Designing a minibinder against a DUF2147 protein from Elstera litoralis

How do you hold on to a surface that is greasy in one place and charged right beside it? Our site is mostly β-strand, with exposed hydrophobic side chains around a turn and lysines, arginines and acids nearby. A binder has to cover the greasy part without stranding charges or backbone groups away from water. The target is a DUF2147 domain-containing protein from Elstera litoralis, possibly just one domain of it.

Here is the target: MMRKLALAALSGLFMSTAALAAGSPADLSAQWLTEGGKSRVEIGACPNAPTQLCGKIVWLREPTNPDGSAKVDKENSDETLKKRPILGLQMLRDFKWDGEKWDDGYIYNPEDGKEYDSVIRIKGPGELEVKGCVLFICKRQAWTDPKKGS

And here is our starting minibinder, of 92 residues: MLELIKFKLENRPKGLPDIKNAEDLEEYLKSIGFDEIEHIRAEVFKNDDNGDIYFVAPFELGGKRYDLAFNPTDGELQVAPVKDPDELKEEQ

Predicted complex (target, then binder):
């Protein structure tokens, strides 16, 4: 039976899993709940760079201060930016797919007014690891899509 | 100015300083030539990549902002400039 080689050629179809290495902002397009449940970030393509990830704050669990005023970007070092709302604020920018992870990006933390080097990894259905770093000192957060993973 | 900061750190006295808190770190930095640092406020950070504890302290020198990181286990000091969020200016 000289035709058994044709069945071995069908096994080669598993080698086309290279498509798993492709990354597009559409893969992460969703509203993601940040660790601790305090906000949701809408991830998508950057406006001026459609292959890069950006993200903006679209929901806050506590949108107002105790005195009833809206939360603003008060910790920003630029006095002209301190009064802008937290809602709608761009939190994620410039992430590039490197074949494994979304790298070389930045995450802005309005609690301290600082931007950090950042990496986003897909950990499973509806789960991201979002890392923010100063120098080599990193903090990791689990962000979730409540429509998936649970 | 970053190179001058790095030079002072590289040429600091050898030995592991006994730094337990932000006040100890401030006194230490002044002792090695950072006299112009005022109102240092170090925070304790755990590095999730290696599990180590660091003191991370913002400071300003020559009108520019920096973050200094100190590892109390091995006495390593590192410094980097603070990044401004440029895309926020572009969005207005």
């Amino acid at each position: 039976m000289m035709r058994k080689l044709a069945l071995a050629a069908l096994s080669g179809l598993f080698m086309s899993t290279a498509a798993l290495a492709a990354g597009s902002p559409a893969d992460l397009s969703a509203q993601w709940l940040t660790e601790g449940g305090k906000s949701r970030v809408e991830i998508g393509a950057c406006p001026n760079a459609p292959t890069q990830l950006c993200g903006k704050i679209v929901w806050l669990r506590e949108p107002t201060n105790p005195d009833g005023s809206a939360k603003v970007d008060k910790e920003n070092s630029d006095e002209t930016l301190k009064k802008r709302p937290i809602l709608g604020l761009q939190m994620l920018r410039d992430f590039k797919w490197d074949g494994e992870k979304w790298d070389d990006g930045y995450i802005y933390n309005p609690e301290d007014g600082k931007e950090y080097d950042s990496v986003i990894r897909i950990k499973g259905p509806g789960e991201l690891e979002v890392k923010g770093c100063v120098l080599f000192i990193c903090k990791r957060q689990a962000w979730t899509d409540p429509k998936k993973g649970s | 100015m970053l190179e001058l900061i790095k030079f002072k750190l590289e040429n600091r006295p050898k030995g592991l300083p006994d730094i337990k808190n932000a006040e100890d770190l401030e006194e230490y930095l002044k002792s090695i030539g950072f006299d112009e640092i005022e109102h240092i406020r170090a925070e304790v950070f755990k590095n999730d990549d290696n599990g180590d504890i660091y003191f991370v302290a913002p400071f300003e020198l020559g009108g520019k902002r920096y973050d200094l990181a100190f590892n109390p286990t091995d006495g390593e000091l590192q410094v980097a400039p603070v990044k401004d969020p440029d895309e926020l200016k572009e969005e207005q």

Every structure and every effect on binding is a computed estimate, and none has been tested experimentally. Mutations are always in the binder, and each trial is compared with the baseline, the best design so far.

Trial 1. Introducing Y54F+K83R+L88Y+E91K lowers the predicted affinity. In the baseline, Y54 on the binder's second strand rests against the target's F136 and I137, and its loop residue K83 pairs with the target's D117. The other two loop positions have no steady partner. Losing a hydroxyl and swapping one base for another look mild, but the variant has no reliable placement, so we cannot single out a cause.

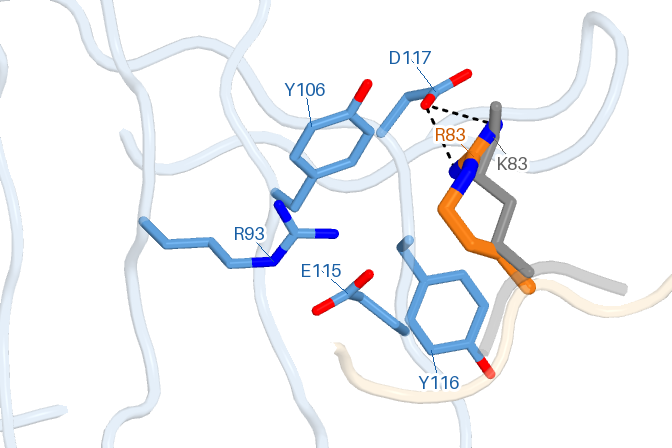
K83R near the target's Y106, E115 and D117, with the old side chain gray, the new one orange and target residues blue. Throughout, dashed lines are the polar contacts of just the one model drawn; the text counts only contacts that most of the models share.

Trial 2. For the loop mutations D48S+D84M, the predicted consequence is little difference. The binder's D48 hydrogen-bonds backbone to backbone with the target's C138, lies against K139 and R140, and reaches the R140 backbone with its side chain. Serine keeps all this and also reaches the C138 backbone, suggesting that a small polar group can do the job without a charge. Position 84 stays unengaged, and the baseline stands.

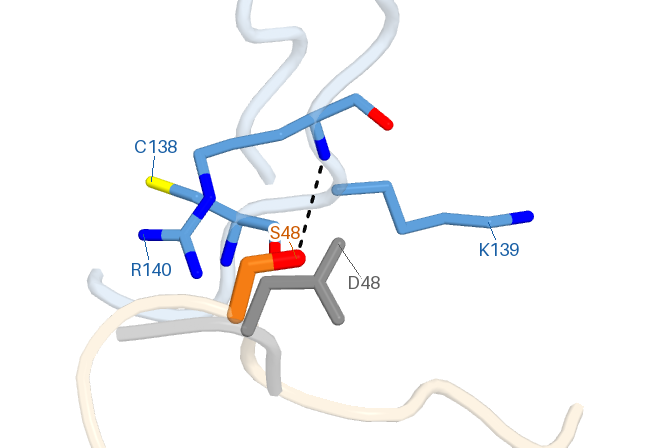
D48S beside the target's C138, K139 and R140.

Trial 3. In the D49E+Y54R variant, the modelled interaction is weakened. The binder's loop residue D49 had formed salt bridges with the target's K131 and R140. Glutamate keeps the charge but lengthens the reach, while arginine at 54 brings a charge to the target's hydrophobic F136 and I137. Either might hurt; the new complex is too uncertain to say.

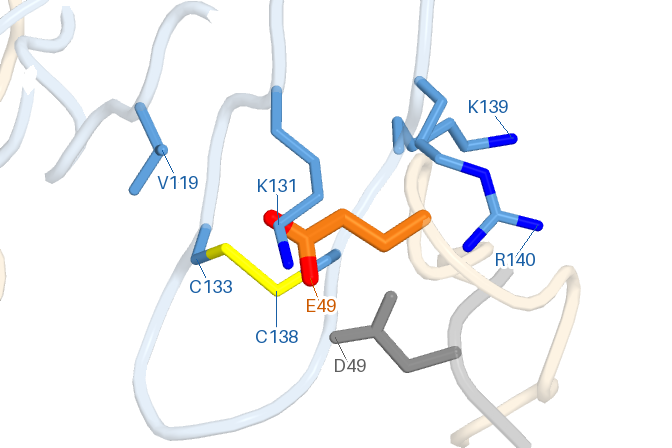
D49E, laid onto the earlier pose, near the target's K131, C138 and R140.

Trial 4. Basically, K46R+L88I leaves predicted binding where it is. On the binder's first strand, lysine and arginine alike only graze the target's C138 and K139. In the loop, the new isoleucine brushes the target's R84 and Q90. Such light contacts probably count for little, and we keep the baseline.

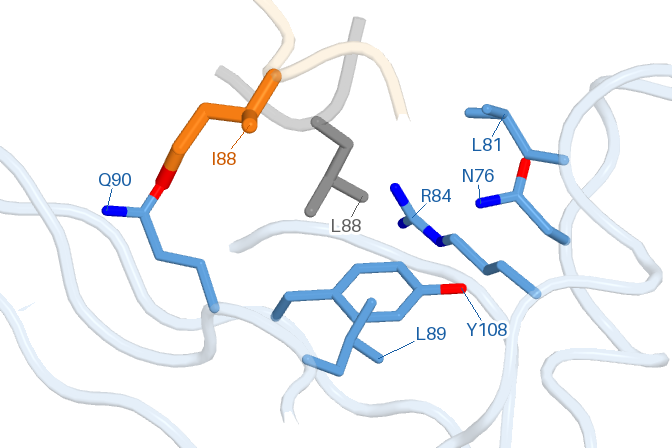
L88I near the target's R84, L89 and Q90.

Trial 5. Once D49F+Y54M+R65T+E91L is made, the predicted interaction is undermined, and no dependable arrangement emerges. Phenylalanine at 49 cannot pair with the target's K131 and R140, and methionine removes the flat ring that met its F136 and I137. These are likelier causes than the binder's third-strand R65 or loop E91, which had no steady contacts.

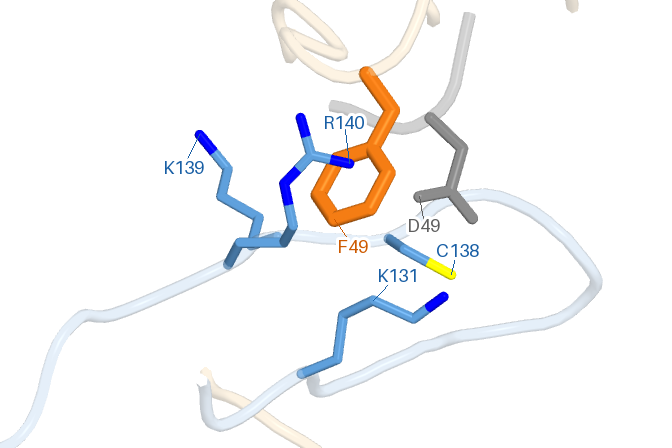
D49F, laid onto the earlier pose, near the target's K131 and R140.

Trial 6. Introducing D48F+V56I+Q78M+D86I reduces the computed affinity. Phenylalanine at 48 has no side-chain group to hydrogen-bond with the target's backbone. The binder's V56, on strand two, had met the target's V134, and its Q78, on strand four, had met F136; loop position 86 was free. Extra grease need not mean a better fit, though with no trustworthy structure the blame stays shared.

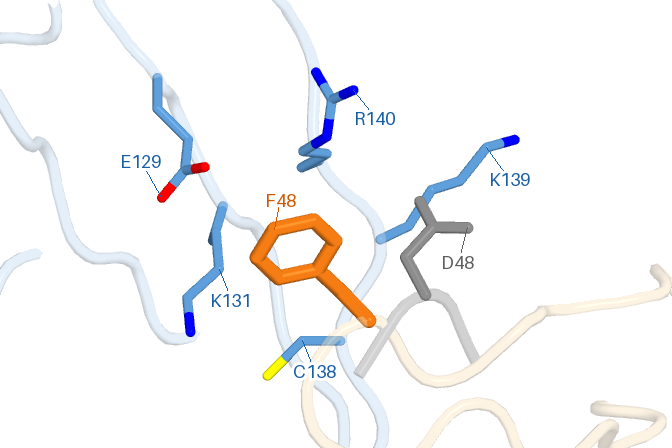
D48F near the target's C138, K139 and R140.

Trial 7. With L88V+E91A, the predicted result is essentially no change. The binder shifts, but neither of these loop positions near its C-terminus holds the target before or after. Trimming them seems to cost nothing, and the baseline stays.

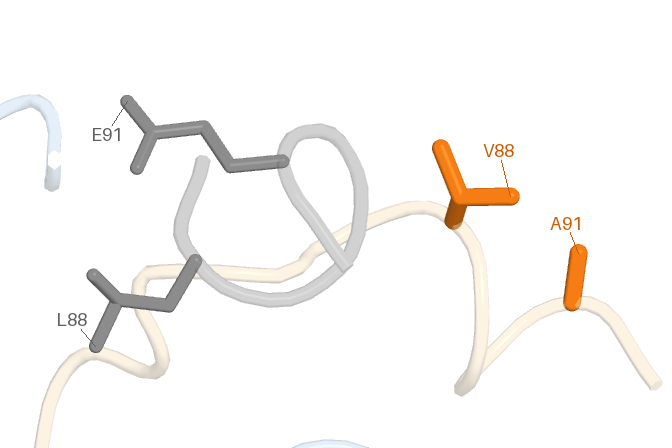
L88V+E91A, with the old binder laid onto the new pose and no target residue close enough to draw.

Trial 8. In the Q78Y+V82R variant, the predicted interaction is strengthened. Like the glutamine before it, tyrosine on the fourth strand meets the target's F136, but it offers a broad aromatic face, plausibly a better match. Loop position 82, previously free, now just reaches the target's acidic E115. The binder moves, and its A80 loses its snug contact with the target's L135. We carry both mutations forward, without knowing their separate shares.

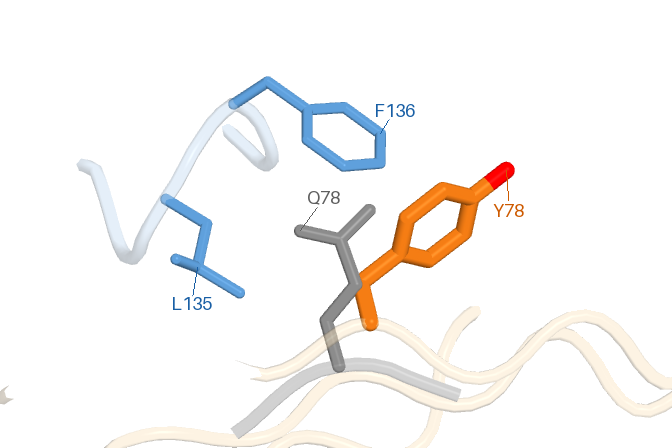
Q78Y beside the target's L135 and F136.

Trial 9. Basically, N47D+V56I pushes predicted binding far downward. The binder's N47, on the first strand, had hydrogen-bonded to the backbone of the target's F136 and C138 while touching I137. Aspartate gives up the amide's hydrogen-bond donor, and isoleucine adds bulk against the target's V134. The model cannot place this variant securely, so we cannot separate the two, although V56I also featured in trial 6.

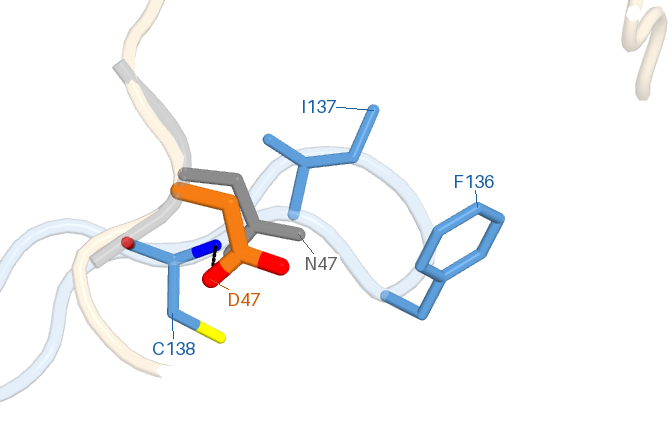
N47D beside the target's F136, I137 and C138.

Trial 10. Once D49Q+D67N is made, the modelled interaction is badly undermined, leaving no credible complex. Both acids become amides. The binder's D67, on strand three, had lain against the target's nonpolar V134 and L135, whereas its D49 had paired with K131 and R140. Losing those salt bridges is the more natural suspect.

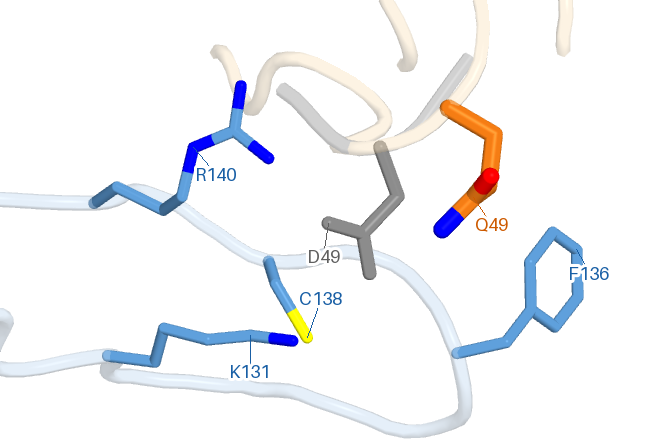
D49Q, laid onto the earlier pose, near the target's K131 and R140.

Trial 11. Introducing D48G+A80Q+R82Q+K89Q sharply lowers the predicted affinity. Binder positions 80, 82 and 89, on strand four and the loop beyond, had only glancing contacts with the target's L135, E115, and R93 and D94, respectively. Glycine at 48 removes a hydrogen-bonding side chain and may loosen the loop that meets the target's C138. That remains an inference, since the variant's placement is unresolved.

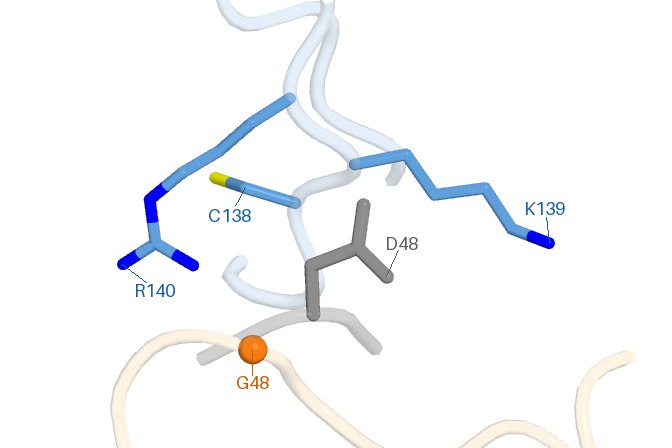
D48G beside the target's C138, K139 and R140.

Trial 12. For E43N+K46I+N47L+P58E, the predicted consequence is a large loss, with no reliable docking. On the binder's first strand, E43N should relieve a repulsion with the target's D112, and K46 had only skimmed C138. But leucine at 47 cannot make side-chain hydrogen bonds to the target's backbone, which may outweigh any relief. The second-strand proline had been only loosely near the target's K114.

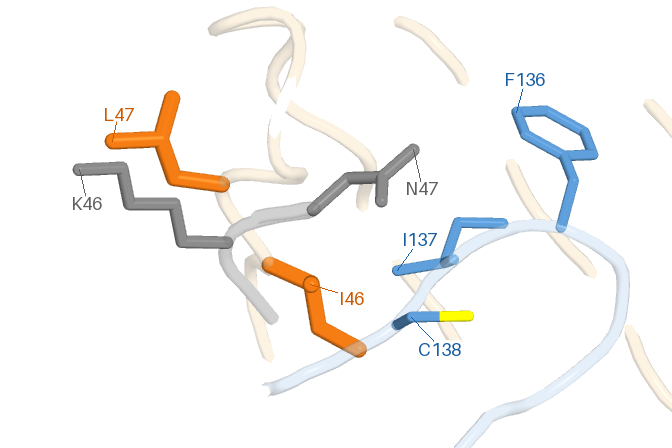
N47L+K46I, laid onto the earlier pose, beside the target's F136, I137 and C138.

Trial 13. In the D48L+Y54E variant, the computed interaction is greatly weakened, and the binding geometry becomes uncertain. Think of this as chemistry reversed: a hydrocarbon where the binder hydrogen-bonded to the target's R140 backbone, and an acid where it covered F136 and I137. Both look like mismatches, though neither is tested alone.

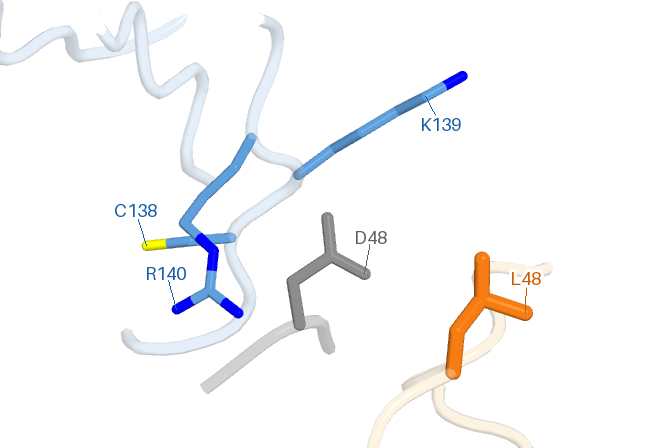
D48L, laid onto the earlier pose, near the target's C138, K139 and R140.

Trial 14. Basically, F45M+D67Q pushes predicted binding upward. On the binder's first strand, phenylalanine had touched the target's Y116 and I137. With the binder repositioned, methionine lies along V134, I137, C138 and K139, perhaps because a flexible chain follows this surface better than a ring. Glutamine at 67 keeps the contacts with the target's V134 and L135 without bringing a charge to them. The pair joins the baseline.

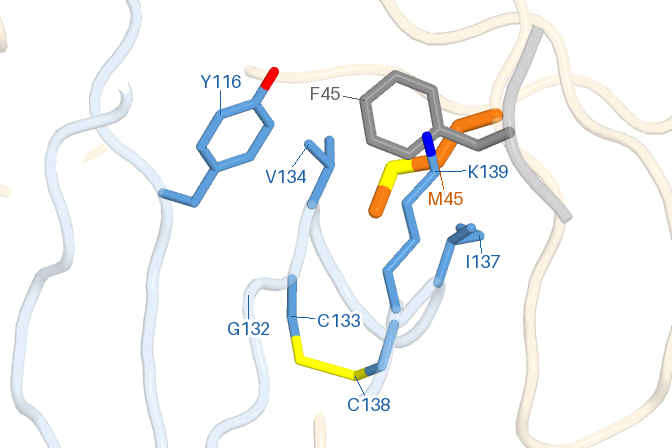
F45M among the target's Y116, V134, I137, C138 and K139.

Trial 15. Once M45F+Y54H+V56L+Q92L is made, the predicted interaction is severely undermined. The binder shifts, and the restored phenylalanine keeps the target's I137 and K139 but loses V134 and C138. Histidine at 54 still meets the target's F136 and I137, leucine at 56 adds I137 to V134, and the terminal position 92 stays free. This fits a preference for methionine at 45, but the contacts alone do not explain so large a drop.

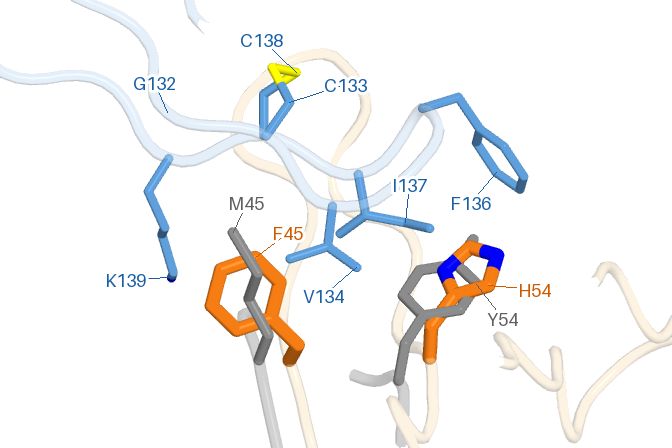
M45F+Y54H near the target's V134, F136, I137, C138 and K139.

Trial 16. Introducing S31D+E43W+N47D+P58Y raises the predicted affinity. Tryptophan at 43 trades what had become a salt bridge with the target's K114 for contact with K114, Y116 and V134, plus a hydrogen bond to Y116. Tyrosine at 58, where proline had no steady partner, touches the target's V134 and hydrogen-bonds to its E115 backbone. Aspartate at 47 keeps the target's I137 and the C138 bond but loses the F136 bond, while helix position 31 stays unengaged.

As the binder resettles, its R41 bonds to the target's S77, its M45 reaches Y116, and its Q67 exchanges contact with V134 for a bond to the L135 backbone. Its D48 gives up one bond to the target's R140. The two aromatics plausibly drive the gain, and all four mutations go forward. Notice that N47D, part of a loss in trial 9, is acceptable in this company.

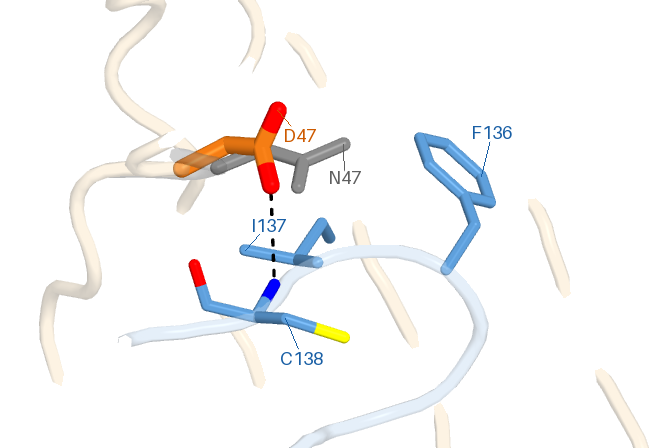
N47D beside the target's F136, I137 and C138.

Trial 17. With M45Y+Y54W+K83F+E91W, the predicted result is a steep loss, and the complex is no longer well defined. Larger rings at 45 and 54 may crowd the fit around the target's I137. Phenylalanine at 83 removes a salt bridge, by now with the target's D104, and position 91 had no steady contact. Aromatic bulk seems to need the right location.

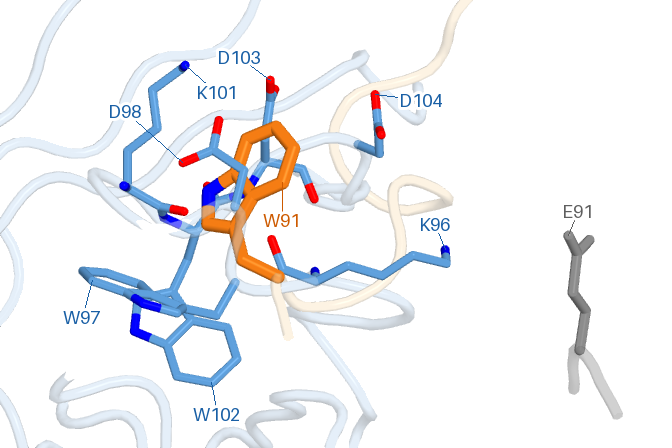
E91W, laid onto the earlier pose, near the target's K96, W97 and W102.

Trial 18. In the K46E+L68V variant, the modelled interaction is about preserved. Binder position 46 still only skims the target's I137, C138 and K139, and third-strand position 68 its V134 and L135. Elsewhere, the binder's R65 and R82 gain salt bridges with the target's E115 and D117, yet these bring no clear benefit. We keep the baseline.

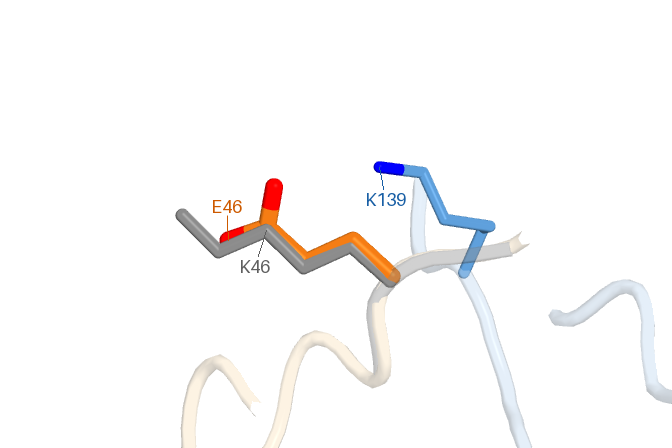
K46E near the target's K139.

The best design is therefore the one from trial 16, carrying S31D+E43W+F45M+N47D+P58Y+D67Q+Q78Y+V82R. It is predicted to bind far better than the start, with a confidently modelled interface.

Here is its sequence: MLELIKFKLENRPKGLPDIKNAEDLEEYLKDIGFDEIEHIRAWVMKDDDNGDIYFVAYFELGGKRYQLAFNPTDGELYVAPRKDPDELKEEQ

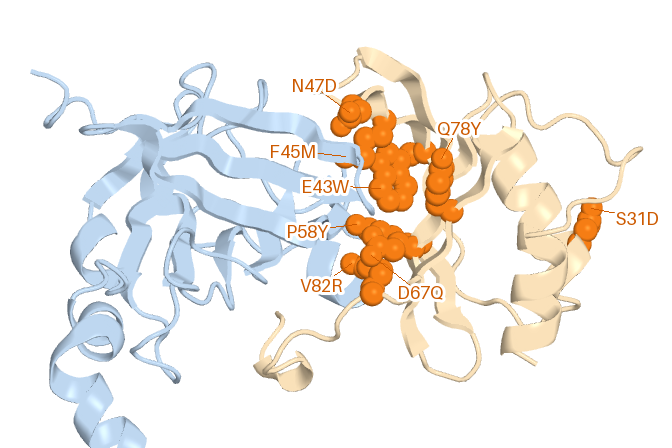
The whole final complex, with the target pale blue, the binder pale orange and side chains that differ from the start as orange spheres.

So what does this target want? Remembering that mutations always came in groups, the predictions favor a fitted cover over its Y116 and V134 through I137. The binder supplies aromatics at 43, 58 and 78, flexible methionine at 45, tyrosine at 54, compact valine at 56 and neutral glutamine at 67.

Beside that cover, they favor short polar side chains at binder positions 47 and 48 to meet the target's backbone at C138 and R140, and aspartate at 49 to pair with R140. The binder's loop from 82 to 86 adds a largely polar rim, including salt bridges from K83 to the target's D104 and from D86 to its K96.

The predictions argue against greasy side chains at 47 through 49, glycine at 48 and extra bulk at 56. Every variant replacing the binder's D49 or Y54 also fares worse, so both are best retained. Changes at its lightly engaged positions 46, 88 and 91 appear to offer little.